# Fitting a minibinder to the SEA domain of transmembrane protease serine 11A

The surface to be covered is a face of β-sheet on the SEA domain of human transmembrane protease serine 11A. It mixes hydrophobic and charged side chains, and the end of the domain runs alongside it as a loop. The binder is a 91-residue minibinder with strands of its own.

Target sequence: KKEYYHGSFKILDPQINNNFGQSNTYQLKDLRETTENLVDEIFIDSAWKKNYIKNQVVRLTPEEDGVKVDVIMVFQFPSTEQRAVREKKIQSILNQKIRNLRALPINASSVQVNAMSS

Starting binder: GLFDASSSELIEDDGTTFLVLIAESRDGSRKVVILIEVEDEREARRAERIARRFIEAVGPATTDEELDELARRLRRRFREAGLDDIALSVN

Predicted starting complex, target first:
């Protein structure tokens, strides 16, 4: 069954005022696409490659030294496992993979993942 | 109320449209994320109105037990409005 997970994290960008002050719409669209592709690669290159379906960035919030991202990640799992265990594993995968990213400097301690229940 | 900022966006998943609503407290200690299947703009506005009333009901003194009860009431409100394909994260 499909399961939805909300994730949030902060992209560090010390030049944020310069980049977003004059061409927000263009740069936010580019950042959204880059971030979505990066999250795809994280899970496609993980033990849960077969369970991962997709993600979509749903909010980008400029802050003083970066951009806060909210993302919905979609997975498919057999229905019998505990969501809390999967939530922690998804967060662990993000924490591990994000520390080694060069394309987007992300604050690893900012990563939060919450399973969504129906 | 407790929540300082909220936003909404539409997402597509396998031909289905969802309204995503996110609200977060000023200090970041509380966050609500709501995912609601919607068929059109009118339904999305109705779903958002219902969700925002829930968000307004949560205050700084709301206990975890009260929050659980409010979340159950929110699910009932959605079902009564014909919006029973929802997913919710409240912390």
């Amino acid at each position: 069954k499909k399961e939805y997970y909300h994730g949030s994290f902060k992209i560090l960008d010390p030049q944020i005022n310069n980049n977003f002050g004059q061409s927000n719409t263009y740069q936010l669209k580019d950042l959204r696409e880059t971030t979505e592709n990066l999250v795809d690669e994280i899970f496609i290159d993980s033990a849960w490659k077969k369970n991962y379906i997709k993600n979509q960035v749903v909010r980008l919030t400029p802050e003083e030294d970066g951009v806060k991202v909210d993302v919905i990640m979609v997975f498919q799992f057999p229905s019998t496992e505990q969501r809390a265990v999967r939530e922690k594993k998804i967060q662990s995968i993000l924490n591990q993979k994000i520390r080694n990213l060069r394309a987007l400097p992300i604050n690893a301690s900012s990563v939060q993942v919450n399973a969504m229940s129906s | 109320g407790l929540f300082d900022a909220s936003s909404s966006e539409l997402i597509e998943d396998d031909g289905t449209t969802f309204l995503v609503l996110i609200a977060e407290s000023r200090d970041g200690s509380r966050k609500v994320v709501i995912l609601i299947e919607v068929e059109d703009e009118r339904e999305a506005r109705r779903a958002e109105r219902i969700a925002r009333r829930f968000i307004e009901a949560v205050g700084p003194a709301t206990t975890d037990e009260e929050l659980d009860e409010l979340a159950r009431r929110l699910r009932r409100r959605f079902r009564e409005a014909g919006l029973d394909d929802i997913a919710l994260s409240v912390n």

All structures here are predicted, and all outcomes are computed from their interfaces rather than measured. Each candidate makes several swaps in the binder and is compared with the working design, the best so far.

## The two edges and the charged patch

At the start, binder strand 1 hydrogen-bonds to target K54 and Q56, and strand 4 pairs with target S117. Between them, strands 2 and 3 cross a charged patch of target R59, K68 and D70.

Problem 1: What do L10F in strand 1 and I86L, A87I and L88A in strand 4 achieve?

Solution: The candidate ranks about the same and is set aside. The larger I87 reaches beyond target M116 to Y4 and S117. Binder positions 10 and 88 keep their hydrogen bonds, which use the backbone, while binder E9 loses its salt bridge to target R32.

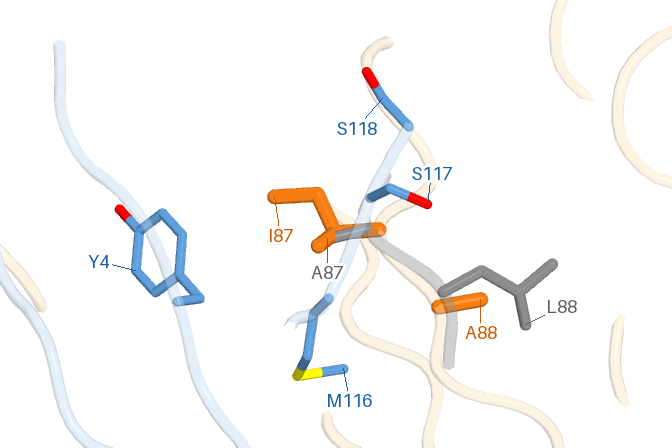
A87I and L88A beside target Y4, M116 and S117, with old side chains gray, new ones orange and target residues blue. These views use one predicted model apiece and draw its polar contacts as dashes; the description keeps to bonds found in a majority of the models.

Problem 2: How does a candidate with D4S, E9Y, I11F and R75I fare?

Solution: These swaps are predicted to be harmless, but no improvement. Binder F11 adds target Y4 and V74 to isoleucine's contacts, and Y9 trades the salt bridge for packing against target R59. In helix 2, I75 loses arginine's hydrogen bonds to target S117 and S118, so gains and losses may cancel.

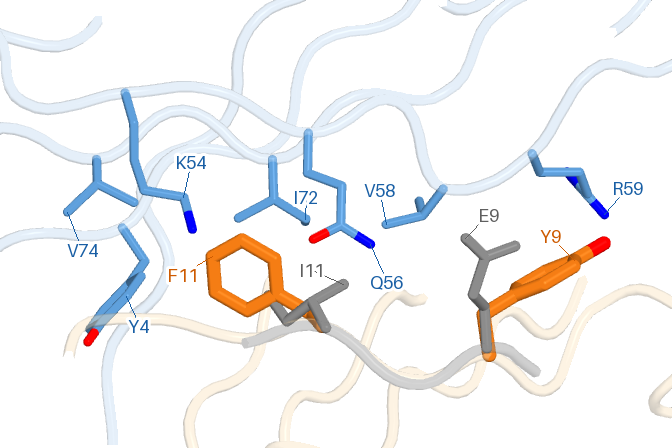
I11F and E9Y near target Y4, V58, R59 and V74.

Problem 3: What follows from I22V, K31E, D85E and L88V?

Solution: This candidate ranks far worse. Binder K31, in strand 3, forms a salt bridge with target D70. Glutamate pairs with target K68 instead, but puts like charges together at D70, a plausible penalty. The shorter V22 in strand 2 also loses touch with that aspartate.

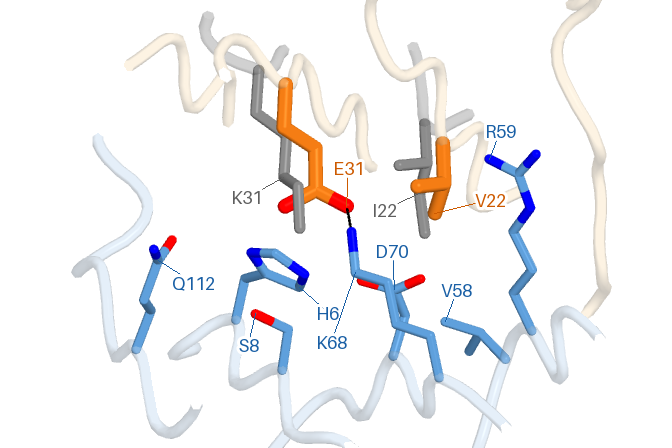
K31E and I22V near target R59, K68 and D70.

Problem 4: Do L10H, D14E, F18I and R75Y change the picture?

Solution: Predicted binding is essentially unchanged. Binder E14 preserves the salt bridge to target K2, and Y75 still bonds to target S117 and rests against S118. Binder I18 settles onto target Y4 with no net benefit.

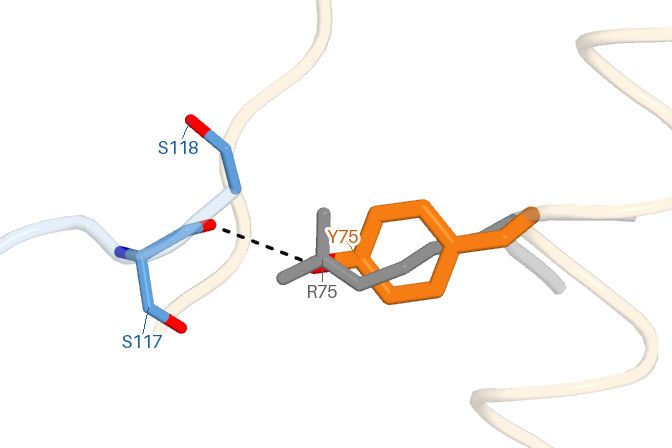
R75Y beside target S117 and S118.

Problem 5: What if E9Y and I11F come with R75E and L88Q?

Solution: The combination probably ranks worse. Binder F11 again spreads over target Y4, I72 and V74, and Q88 retains the backbone pairing. Binder E75 makes no lasting contact, and losing arginine's hold on the target's terminal loop may contribute.

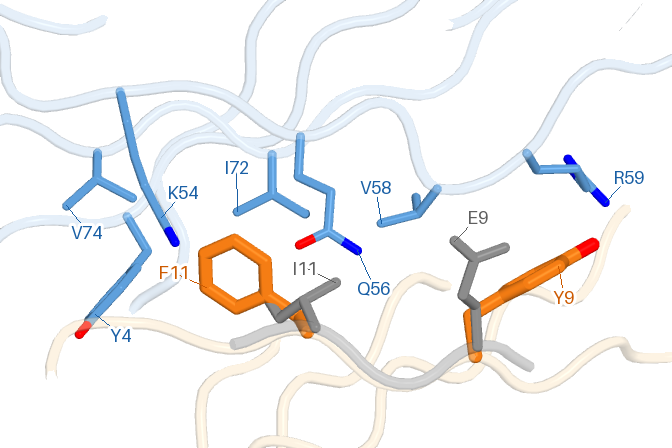
I11F and E9Y near target Y4, K54, R59 and V74.

Problem 6: And what if E9Y and I11F come with D85M and A87I?

Solution: This candidate is expected to be a stronger binder and becomes the working design. Binder F11 covers target Y4, Q56, V58, I72 and V74, while I87 adds target Y4 and S117 to alanine's contact with M116. Binder M85 has no steady partner. Burying more hydrophobic surface at both edges, with binder R75 retained, is a likely explanation, though no swap is isolated.

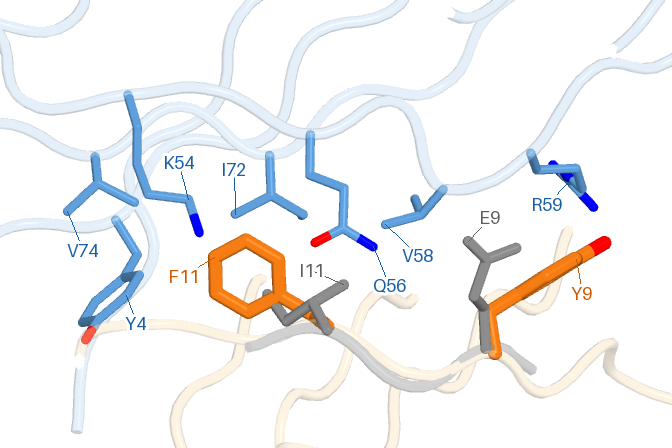
I11F and E9Y near target Y4, V58, I72 and V74.

Problem 7: Where do R30K, E56A, R75I and V90T leave the design?

Solution: It probably ranks worse. Of the replaced residues, only R75 steadily touches the target, and isoleucine cannot supply its side-chain hydrogen bond to target S117. Binder T90 merely grazes target N114.

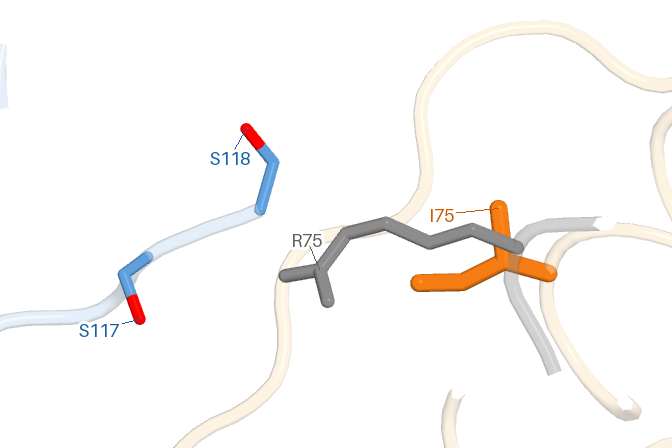
R75I beside target S117 and S118.

## Strand 1 and its neighbours

Problem 8: What is the effect of L10H, F11H, I22Y and L88S?

Solution: The candidate ranks far worse. It cannot be placed reliably on the target, so there are no new contacts to interpret. A more polar ring at binder position 11, or extra bulk at 22 against target R59 and D70, might be responsible.

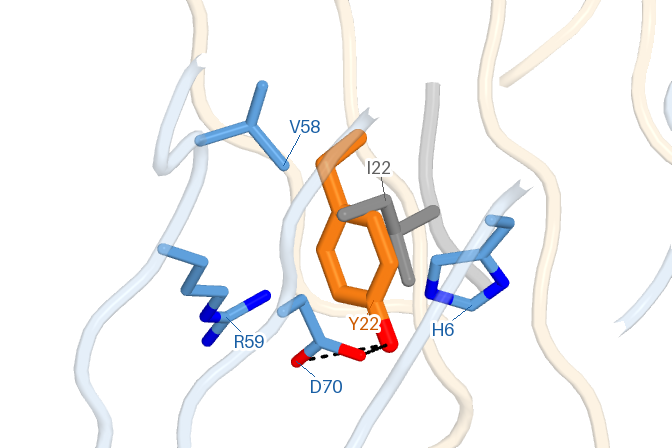
I22Y near target H6, V58, R59 and D70.

Problem 9: How does the interface respond to F11E, F18L, E24S and L88V?

Solution: The ranking hardly moves, and the working design stays. Binder E11 gives up the ring's packing for a backbone hydrogen bond to target K54, and its neighbours change partners, suggesting that strand 1 slides. Binder L18 now meets target Y4, and S24 exchanges a salt bridge with target K68 for a hydrogen bond to R59. The rearrangement may compensate for the lost ring.

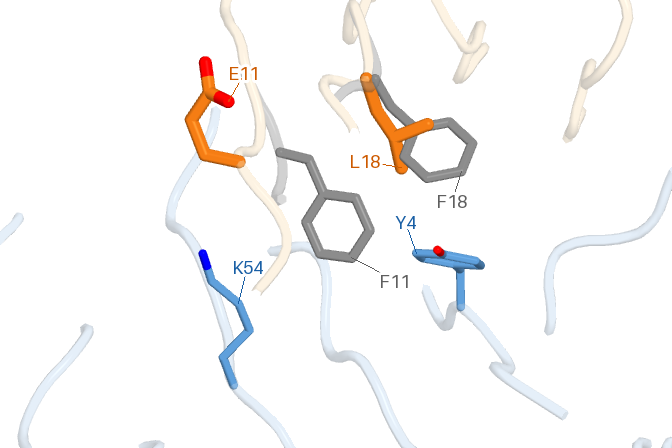
F11E and F18L near target Y4 and K54, with the old binder laid onto the new pose.

Problem 10: What about L10S, F11Y, E12H and R75L?

Solution: Together they are predicted to impair binding severely. Binder positions 10 and 12 lose their backbone hydrogen bonds, and Y11 misses target Y4, I72 and V74. With binder L75 only brushing target S118, both edges appear to loosen.

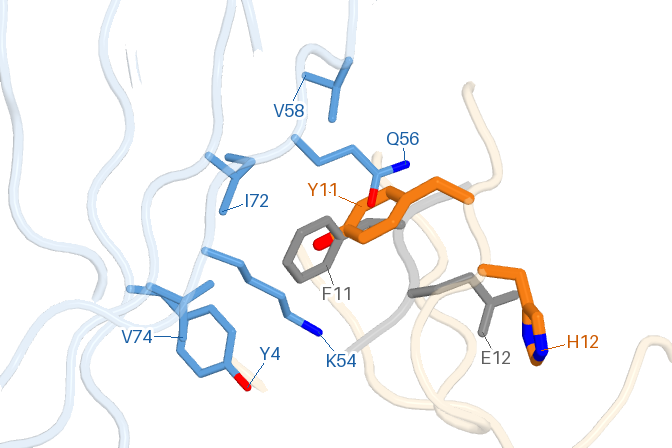
F11Y and E12H near target Y4, K54, Q56 and I72.

Problem 11: What happens with Y9E, F11L, I34V and E43D?

Solution: A weaker binder is expected. Binder E9 recovers its salt bridge to target R32, but L11 reaches only target Q56 and I72. Leucine seems to cover too little of this patch, and binder E12 also loses its backbone bond to target Q56.

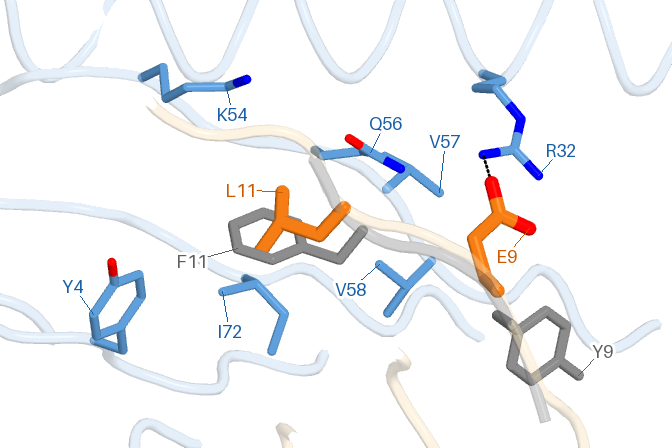
F11L and Y9E near target R32, Q56, V58 and I72.

## Strands 3 and 4

Problem 12: How do V33A, R75Y, I87F and L88Y suit the target's terminal loop?

Solution: The set is predicted to be harmful. Binder F87 and Y88 add packing at target S118 and S117, but the small A33 no longer reaches target M116, and Y75 lacks arginine's hydrogen bond. Bulk at the rim may be a poor exchange for packing nearer the centre.

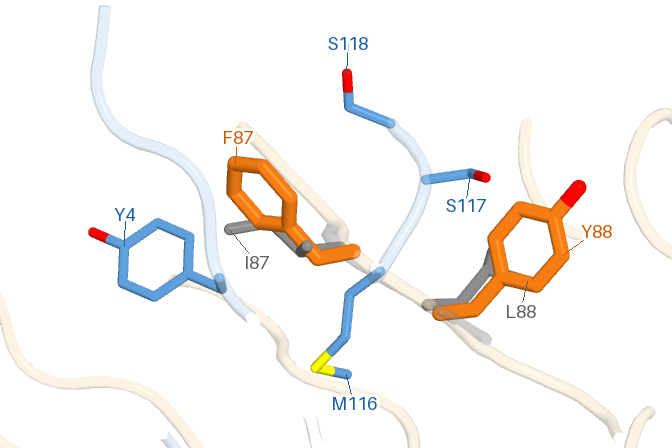
I87F and L88Y beside target Y4, M116, S117 and S118.

Problem 13: What do K31E, D40N, E69R and R75I do?

Solution: The candidate ranks worse. Binder E31 forms salt bridges with target R59 and K68, yet again sits close to target D70, and binder E24 loses its own bridge to K68. Crowded negative charge may be the cost, along with the hydrogen bond lost at binder position 75.

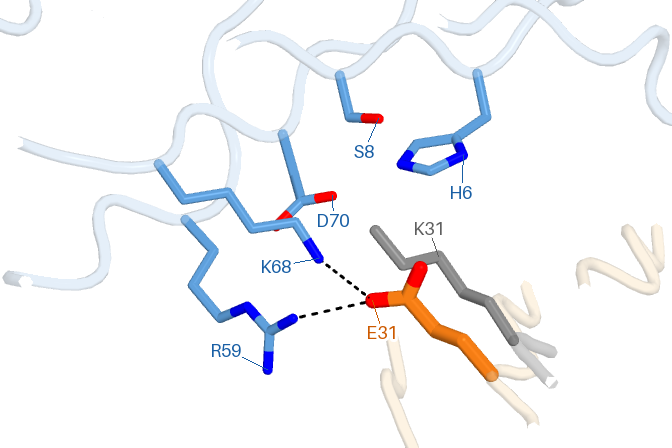
K31E among target R59, K68 and D70.

Problem 14: What comes of L10F, L21I, I86L and L88A?

Solution: They are predicted to improve binding, and all enter the working design. Where I86 only grazes the target, L86 lies against target Y4, M116, S117 and S118. The backbone bond to target S117 passes from binder position 88 to 87, and A88 meets target M116. Strand 4 apparently shifts into a closer fit. Candidate 1 has three of these swaps without that shift, so context seems to matter.

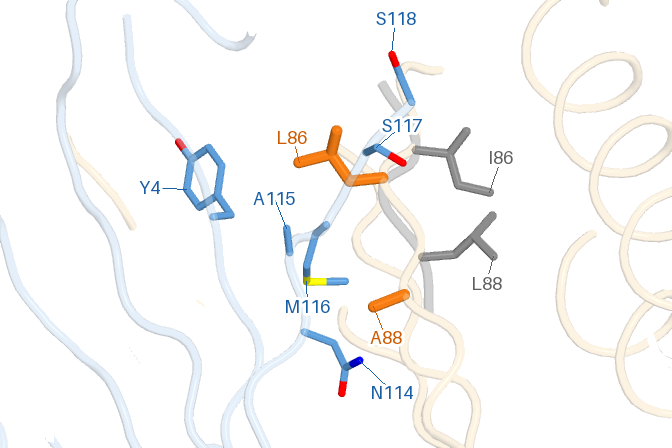
I86L and L88A near target Y4, M116 and S117, with the old binder laid onto the new pose.

## Across the sheet and around its rim

Problem 15: Do E43D, D64A, L83F and V90T matter?

Solution: Probably so, with the candidate tending to rank worse. Only binder position 90 touches the target, and faintly, so local contacts do not explain it. Elsewhere, binder F10 loses its bond to target Q56, and F11 loses target V74.

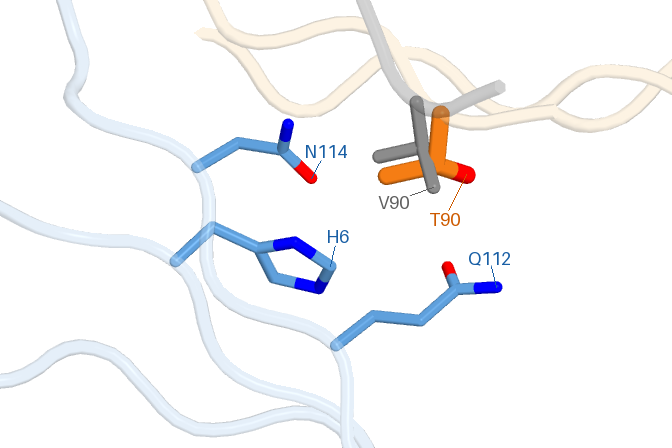
V90T near target H6, Q112 and N114.

Problem 16: How do Y9E, F11D, I87L and A88V compare?

Solution: They come out about level and are not kept. Binder E9 and D11 replace ring packing with backbone bonds along target K54 and Q56, taking over from binder positions 10 and 12. Binder L87 packs against the terminal loop, and V88 takes the bond to target S117. Both edge strands seem able to realign.

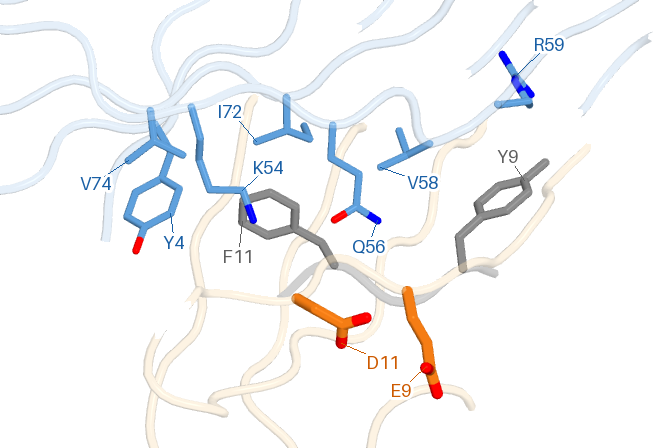
F11D and Y9E near target K54, Q56 and V58.

Problem 17: What results from I22D, K31N, V33Y and S89L?

Solution: This is expected to be a far weaker binder. Binder D22 gains a salt bridge to target R59 as binder E24 loses one, and N31 cannot replace lysine's charge pairing with target D70. Binder Y33 hydrogen-bonds to that aspartate but leaves target M116. The new polar contacts apparently do not repay the losses.

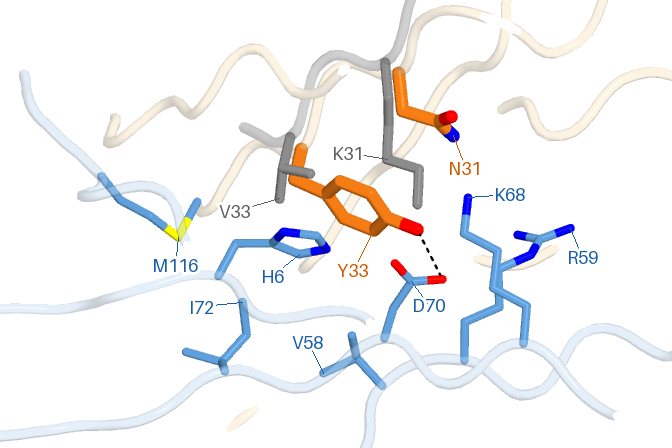
V33Y and K31N near target H6, K68, D70 and M116.

Problem 18: What is predicted for L2P, R75I, A88Q and V90T?

Solution: The swaps are predicted to be harmless, and the working design stands. Binder I75 lets go of target S118, while Q88 adds target N114. Binder P2 and F3 find contacts at target F20, L28, L60 and T61, perhaps offsetting the loss.

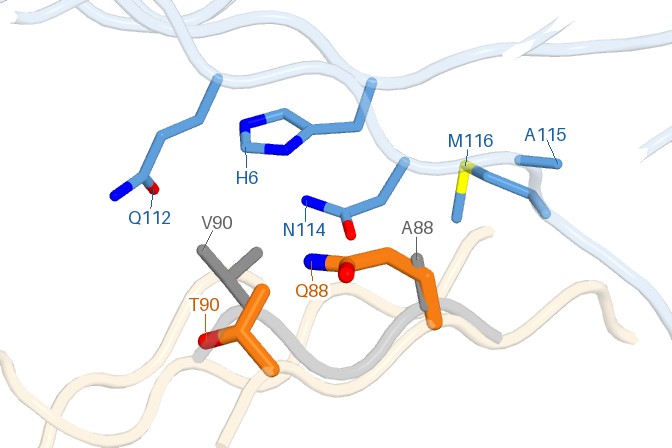
A88Q and V90T near target N114 and M116.

Problem 19: How does a candidate with S8G, D64A, F78M and V90T rank?

Solution: It ranks slightly better and becomes the working design. Binder G8 just brushes target V58, T90 stays as marginal as valine, and the helix 2 swaps have no steady target contact. Binder A88 gains target N114 while other contacts lapse, leaving no clear explanation for the small gain.

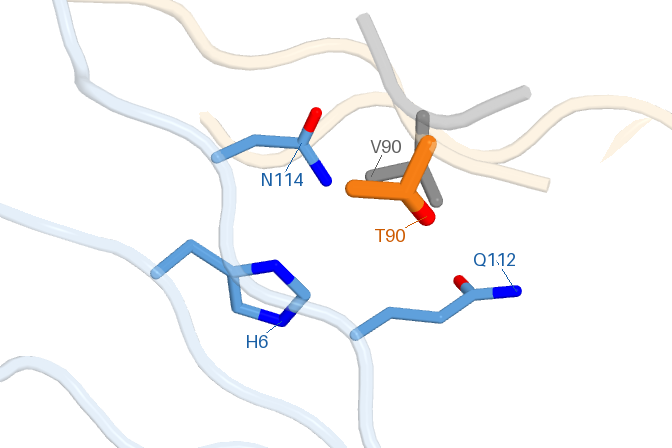
V90T beside target H6, Q112 and N114.

## The whole interface

Candidate 19 is the best overall and ranks far better than the start. It carries S8G, E9Y, L10F, I11F, L21I, D64A, F78M, D85M, I86L, A87I, L88A and V90T.

Final binder: GLFDASSGYFFEDDGTTFLVIIAESRDGSRKVVILIEVEDEREARRAERIARRFIEAVGPATTAEELDELARRLRRRMREAGLDMLIASTN

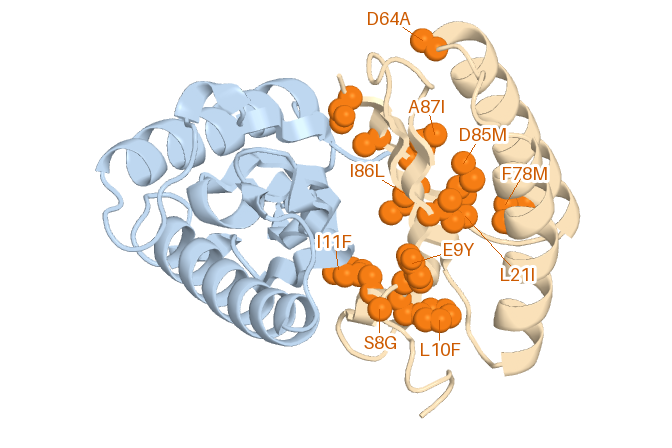
The final complex, with the target pale blue, the binder pale orange and side chains that differ from the start as orange spheres.

What does this target want? The predictions favor backbone hydrogen bonds at both edges, from strand 1 to target K54 and Q56 and from strand 4 to target S117, with hydrophobic cover between them. Phenylalanine at binder position 11 spans target Y4, I72 and V74. Candidates with leucine, tyrosine or histidine there rank lower, although acidic residues are tolerated when the strand realigns. Binder V33, L35, L86 and A88 supply aliphatic side chains around target M116.

Among charges, the predictions favor binder D13 and D14 near target K2, binder E24 near target R59, and binder K31 opposite target D70, with binder I22 packed alongside. Binder R75 is present in every improved candidate, though some others lose it without a net cost.

Because the swaps come in groups, the warnings are inferences too. The predictions argue against placing an acid at binder position 31 beside target D70, replacing binder I22, drawing position 33 away from target M116, or giving up strand 1's backbone bonds without forming new ones.